Q: The target is the acyl-coenzyme A thioesterase THEM4: MAGPEDVLNGGIIATIIDCHSICTAIADAYRRENREINTKPFIWYVTASLKIDYLRPTPIAELVTLRSRIKEVKGKKTIVLCSLYSGDEERVKAEVVAVRVPVDMWYKG

The starting design is an 80-residue minibinder: SLHLELELPASKARPYAARALLMPQYQLLLVKYGAGNIDELVAAVRRDRGASREERAITRESKRYLEAPRMPVRWRVTVN

Here is the predicted structure of the unmutated complex.
């Protein structure tokens, strides 16, 4: 790893981890309720906490793989574990707290 | 339990992140249809007579944004 242009920026990593983890939480909730995704009433989560450990640099020239799973569901709170890999090595490790929110503004009628 | 996997070139992560508004809706549709990428999603949504107007619109918009910068994004969904 030579210089900053050779690595994926940590802020970009945080953004894709956040989005991937929220998607995981939403999809999990639909599955646990035995409902098809995008059926009413809509399920949505927002990020309450994003804890990211940047373990090693992420090479810009390689593929990255984000892998997520649910750690815990307690009431409105879902904890998602998400790790980023490159070269089969865990480069970034994250714990994301997602909170289920009312989507009343999605239902305007 | 649900496991989601997203794979892309690191060099495409910035333009992918720039589409953050569409990423949760796009990613949710990939999970719904079991599609691994935008092309598979487009085909699946076209075959689904029950797909909503909103879902079709999100799919078309996602295709436009992902195709223009050529983002070879791959998804995998596993249930254990």
């Amino acid at each position: 790893m030579a210089g900053p242009e050779d690595v994926l920026n940590g802020g970009i990593i945080a953004t894709i981890i956040d989005c991937h983890s929220i998607c995981t939480a939403i999809a999990d909730a639909y599955r646990r309720e035995n409902r098809e995704i995008n059926t009413k009433p809509f399920i949505w989560y927002v990020t309450a906490s994003l804890k990211i450990d940047y373990l090693r640099p992420t090479p810009i020239a390689e593929l990255v793989t984000l892998r997520s799973r649910i750690k815990e569901v307690k009431g409105k709170k879902t904890i998602v574990l998400c790790s980023l890999y490159s070269g089969d090595e865990e480069r970034v490790k994250a714990e994301v707290v997602a909170v289920r929110v009312p989507v009343d503004m999605w239902y305007k009628g | 339990s649900l496991h989601l996997e997203l794979e892309l070139p690191a060099s495409k992560a910035r333009p992918y992140a720039a589409r953050a508004l569409l990423m949760p809706q796009y990613q949710l549709l990939l999970v719904k249809y079991g599609a691994g990428n935008i092309d598979e999603l487009v085909a699946a949504v076209r075959r689904d007579r029950g797909a909503s107007r909103e879902e079709r619109a999100i799919t078309r918009e996602s295709k436009r944004y992902l195709e223009a910068p050529r983002m070879p994004v791959r998804w995998r969904v596993t249930v254990n």

Where do they meet?

A: The binder's first strand pairs with the target strand running through V64, L66 and S68. Its first two helices lie against a target helix bearing I12, C19, H20 and C23, and reach target I37 and W44 in loops. All structures and binding effects here are computed estimates, untested by experiment.

Q: The first step is Y to F at binder position 16. Is the variant predicted to retain less affinity than the start?

A: Yes, it retains less, so the start remains the running best. Either ring, in the first helix, only grazes target I16. Binder Q25 gains contact with target W44 while binder L4 loses target C23. The hydroxyl may matter, but these contacts do not show how.

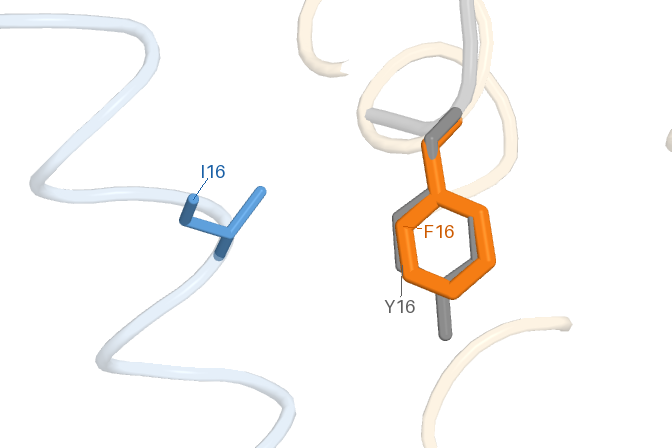
Y to F at position 16 beside target I16, with the old side chain gray, the new one orange and target residues blue. Only one of the repeated predictions is pictured each time, with dashes for its possible hydrogen bonds; the text counts only contacts that most of the models share.

Q: With R to T at position 14, does the modelled binder hold the target less or more avidly?

A: Less avidly, so R stays. Both side chains touch target I12 from the first helix, but binder E7 loses target L63. Short, branched threonine may cover I12 less well or suit the helix less.

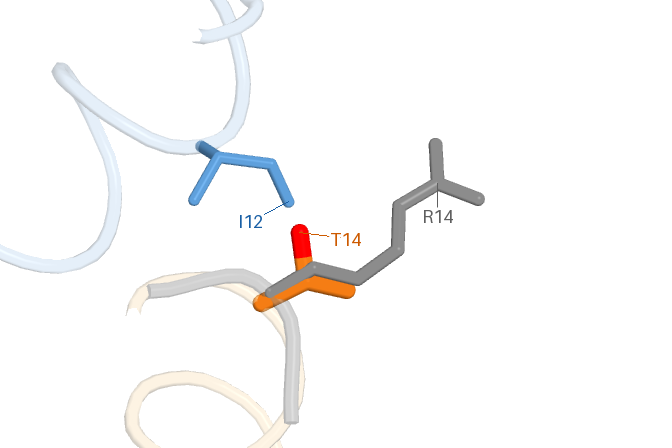
R to T at position 14, with target I12.

Q: Classify the predicted effect on binding of V to A at position 79.

A: Decreased, and V stays. Valine, in the second strand, rests against target R31, which alanine hardly reaches. Binder L28 also loses target I37. Arginine's long stem probably benefits from nonpolar cover that a lone methyl cannot supply.

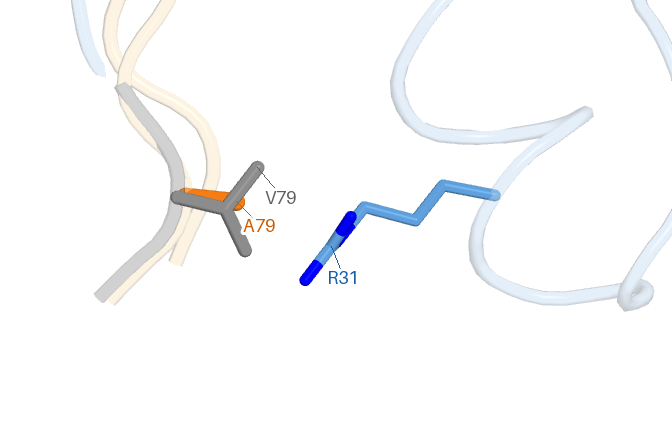
V to A at position 79, with target R31.

Q: Does W to L at position 75 leave less predicted affinity than the running best?

A: No, it gives more, and the replacement is carried forward. Tryptophan in the second strand lies against target H20 and C23, whereas leucine just brushes H20. However, binder L4 and L6 now meet H20, with L4 giving up C23, and binder L2 reaches target R31. Removing the bulky ring may let the first strand settle closer.

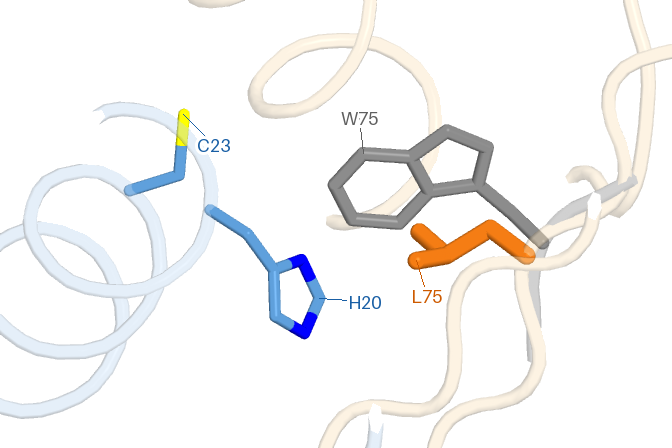
W to L at position 75, with target H20 and C23.

Q: Is binding expected to be less or more avid with L to Y at position 8?

A: Far less avid, so L stays. Tyrosine keeps the first strand's backbone hydrogen bond and side-chain contact with target V64, and adds target I16. Binder E7 gains a hydrogen bond to target T65, but binder L2 and L6 lose target R31 and H20, respectively. The long ring may push the strand out of its best fit.

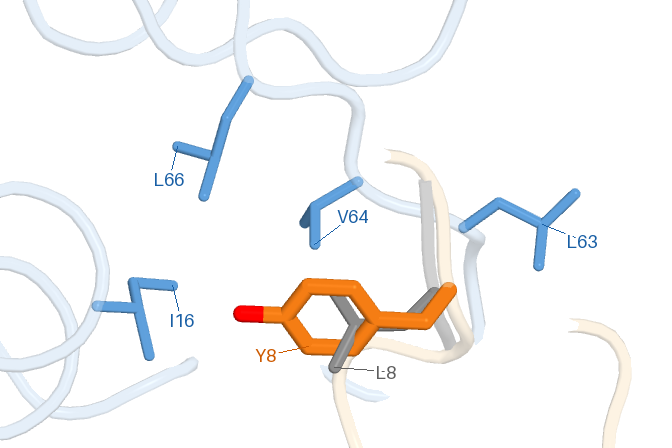
L to Y at position 8, with target I16, L63, V64 and L66.

Q: How would you classify the computed effect of K to Y at position 32?

A: Binding is greatly decreased, and K stays. From the second helix, lysine touches target E36 and I37 and hydrogen-bonds to the I37 backbone. Tyrosine makes no lasting contact, and the binder shifts, its Q27 losing a hydrogen bond to target H20. A flexible, positive side chain seems to anchor this acidic loop in a way the stiff ring cannot.

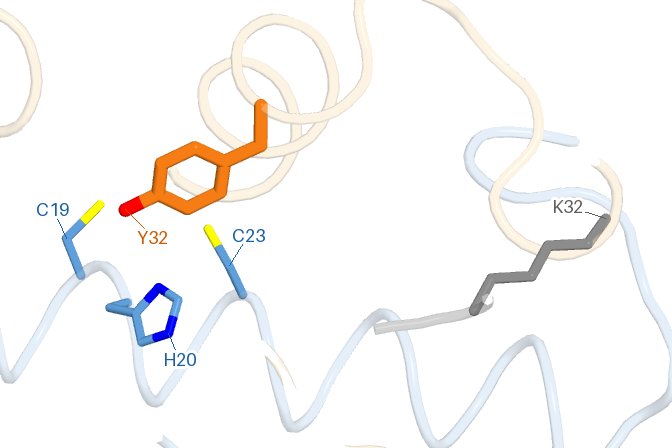
K to Y at position 32, with the old binder laid onto the new pose and target C19, H20 and C23 drawn.

Q: Does the variant with P to L at position 24 keep less predicted affinity?

A: No, it holds more and becomes the running best. Proline in the second helix touches target C19 and C23, and leucine extends this to I22 and W44. Binder L21 also gains target W44 and binder A17 gains target I12, though binder L2 loses target R31. Leucine probably fills this hydrophobic patch better, and it restores a backbone NH to the helix.

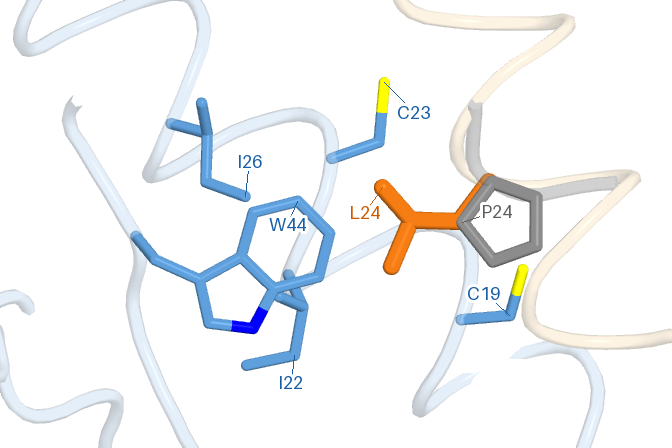
P to L at position 24, with target C19, I22, C23, I26 and W44.

Q: With L to M at position 4, is modelled binding less or more avid?

A: About equally avid, so L stays. Methionine keeps the first strand's contacts with target H20 and T24 and its hydrogen bonds to S68, though the backbone bond to H20 is lost. A similarly sized nonpolar side chain seems to serve as well.

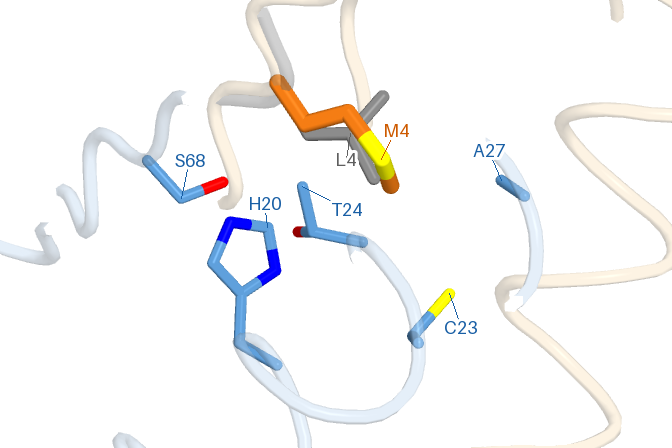
L to M at position 4, with target H20, C23, T24, A27 and S68.

Q: Classify the predicted effect on binding of P to E at position 69.

A: Increased, and the replacement joins the running best. Neither residue, in the fourth helix, keeps any contact with the target, so the interface does not explain the gain. Glutamate might suit the binder's own fold better.

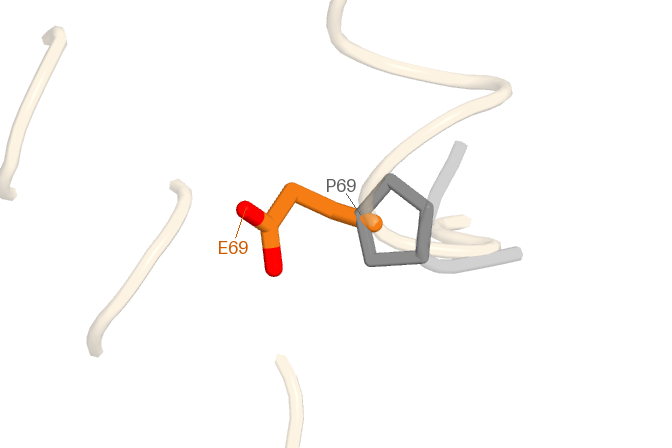
P to E at position 69, with no target residue close enough to draw.

Q: Is R to Y at position 14 predicted to retain less affinity?

A: No, it retains about the same, and R stays. Tyrosine keeps target I12, adds target L8 and N9, and hydrogen-bonds to the N9 backbone. Binder S11 and Y16 gain contacts too, without clear benefit. Given the threonine result, this position may simply need a side chain with some reach.

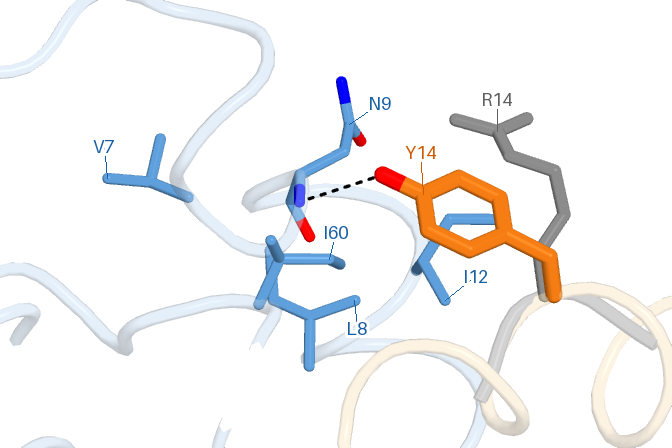
R to Y at position 14, with target V7, L8, N9, I12 and I60.

Q: Does E to Q at position 5 make the computed binding less or more avid?

A: Neither, it is about equal, so E stays. Glutamine still lies against target T65 and R67 from the first strand but cannot form the salt bridge to R67. That charge pair apparently adds little, perhaps because water competes for it.

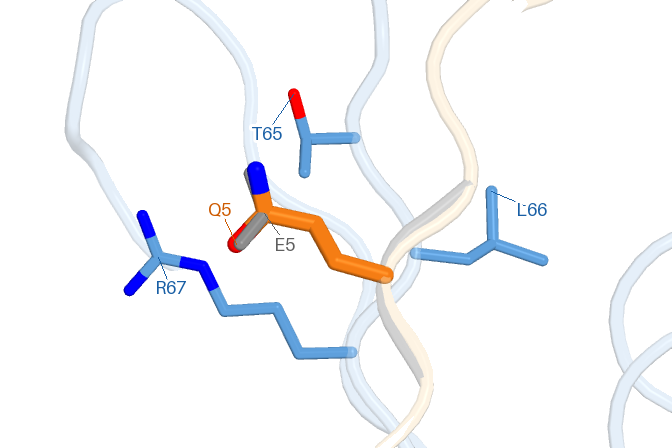
E to Q at position 5, with target T65, L66 and R67.

Q: Classify the modelled effect on binding of P to Q at position 9.

A: Essentially unchanged, and P stays. Both residues touch target L63 at the end of the first strand, so that contact does not seem to require proline's ring.

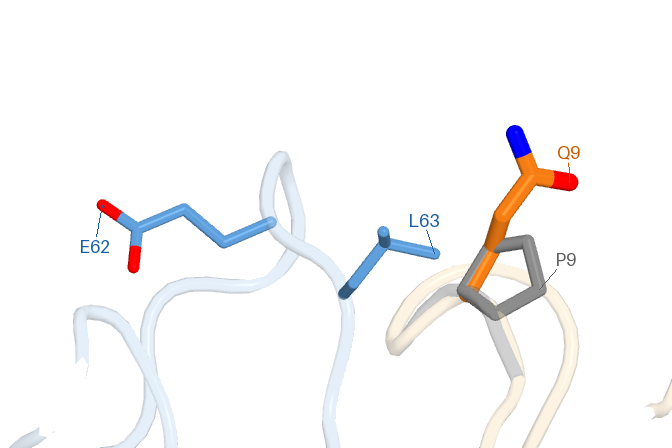
P to Q at position 9, with target E62 and L63.

Q: Does L to W at position 29 leave less predicted affinity?

A: No, about the same, so L stays. Leucine in the second helix only skims target N38, while tryptophan rests against both I37 and N38. Binder L28 loses target A27, which may offset the added surface.

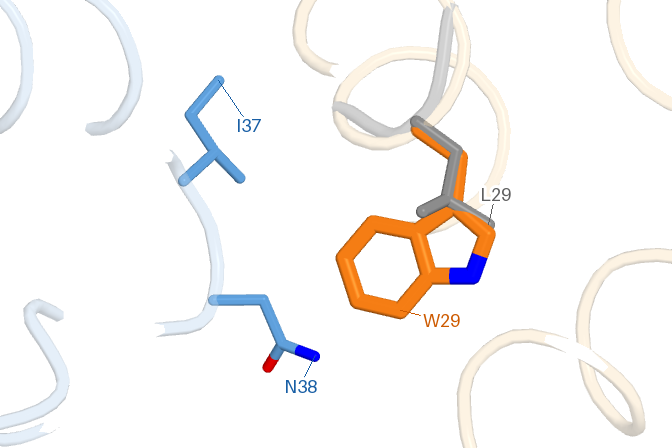
L to W at position 29, with target I37 and N38.

Q: Is the variant with L to H at position 8 expected to bind less or more avidly?

A: About equally avidly, and L stays. Histidine preserves the backbone bond and side-chain contact with target V64, though binder Y16 loses target I16. Since this smaller, polar ring is tolerated, tyrosine's problem is more likely size than polarity.

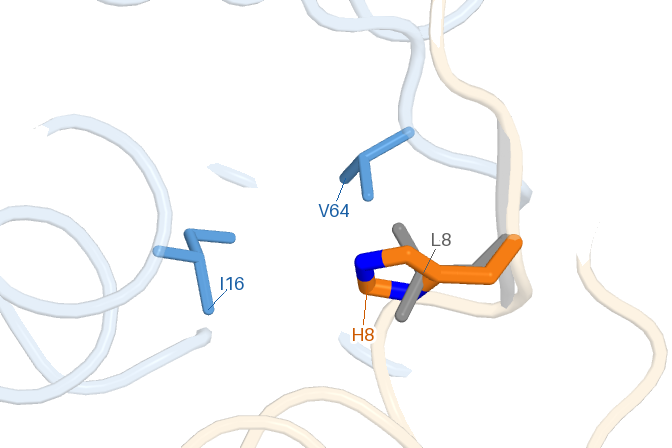
L to H at position 8, with target I16 and V64.

Q: How would you classify the predicted effect of L to F at position 21?

A: Binding is about unchanged, so L stays. Either side chain meets target W44 from the second helix. With phenylalanine, binder L24 loses target C19 and binder L28 loses target A27, so any benefit of pairing aromatic rings may be cancelled nearby.

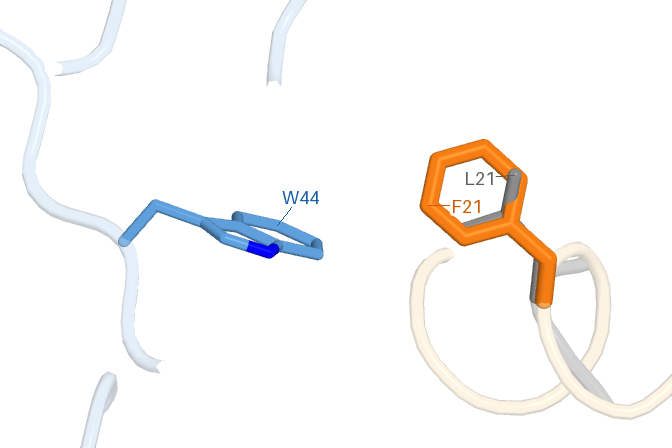
L to F at position 21, with target W44.

Q: Does V in place of L at position 4 retain less predicted affinity?

A: No, about the same, and L stays. Valine keeps the contacts with target H20 and T24 and the backbone hydrogen bonds to H20 and S68. As with methionine, strand pairing seems to matter more than the exact nonpolar shape.

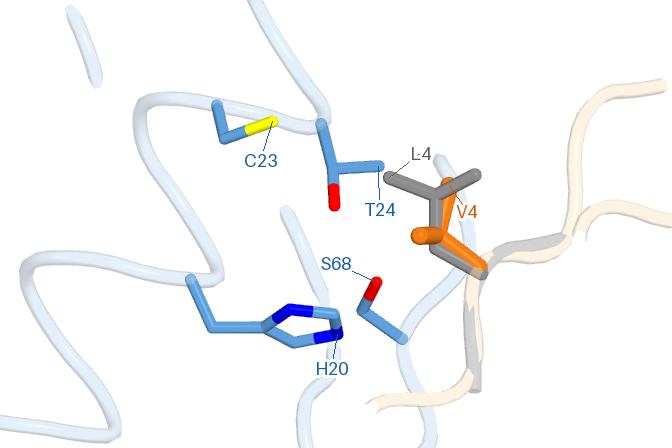
L to V at position 4, with target H20, C23, T24 and S68.

Q: Which design is best overall?

A: The one combining W to L at position 75, P to L at position 24 and P to E at position 69. It is predicted to bind far better than the start, with a confidently modelled interface.

Its sequence is: SLHLELELPASKARPYAARALLMLQYQLLLVKYGAGNIDELVAAVRRDRGASREERAITRESKRYLEAERMPVRLRVTVN

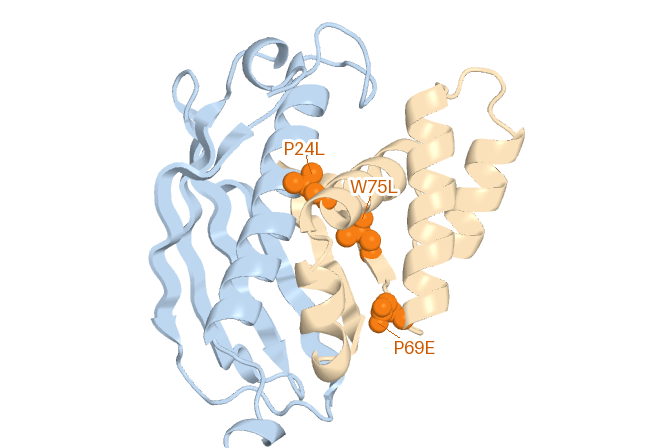
The final complex, with the target pale blue, the binder pale orange and side chains that differ from the start as orange spheres.

Q: What does this target want from a binder?

A: The predictions favor a strand whose backbone pairs with target V64, L66 and S68 through binder positions 8, 6 and 4. Position 4 accepts leucine, methionine or valine, and position 8 leucine or histidine. Alongside it, they favor leucine at 24 for the target patch of C19, I22, C23 and W44, supported by nonpolar residues at 21 and 28. They also favor lysine at 32 for the target's I37 loop, valine at 79 against target R31, arginine or tyrosine at 14 over target I12, and tyrosine over phenylalanine at 16. Away from the interface, glutamate is preferred to proline at 69.

They disfavor tryptophan at 75, tyrosine at 8 or 32, proline at 24, and short side chains at 14 or 79. Extra contacts alone, as with large rings at 14 and 29, bring no clear predicted gain.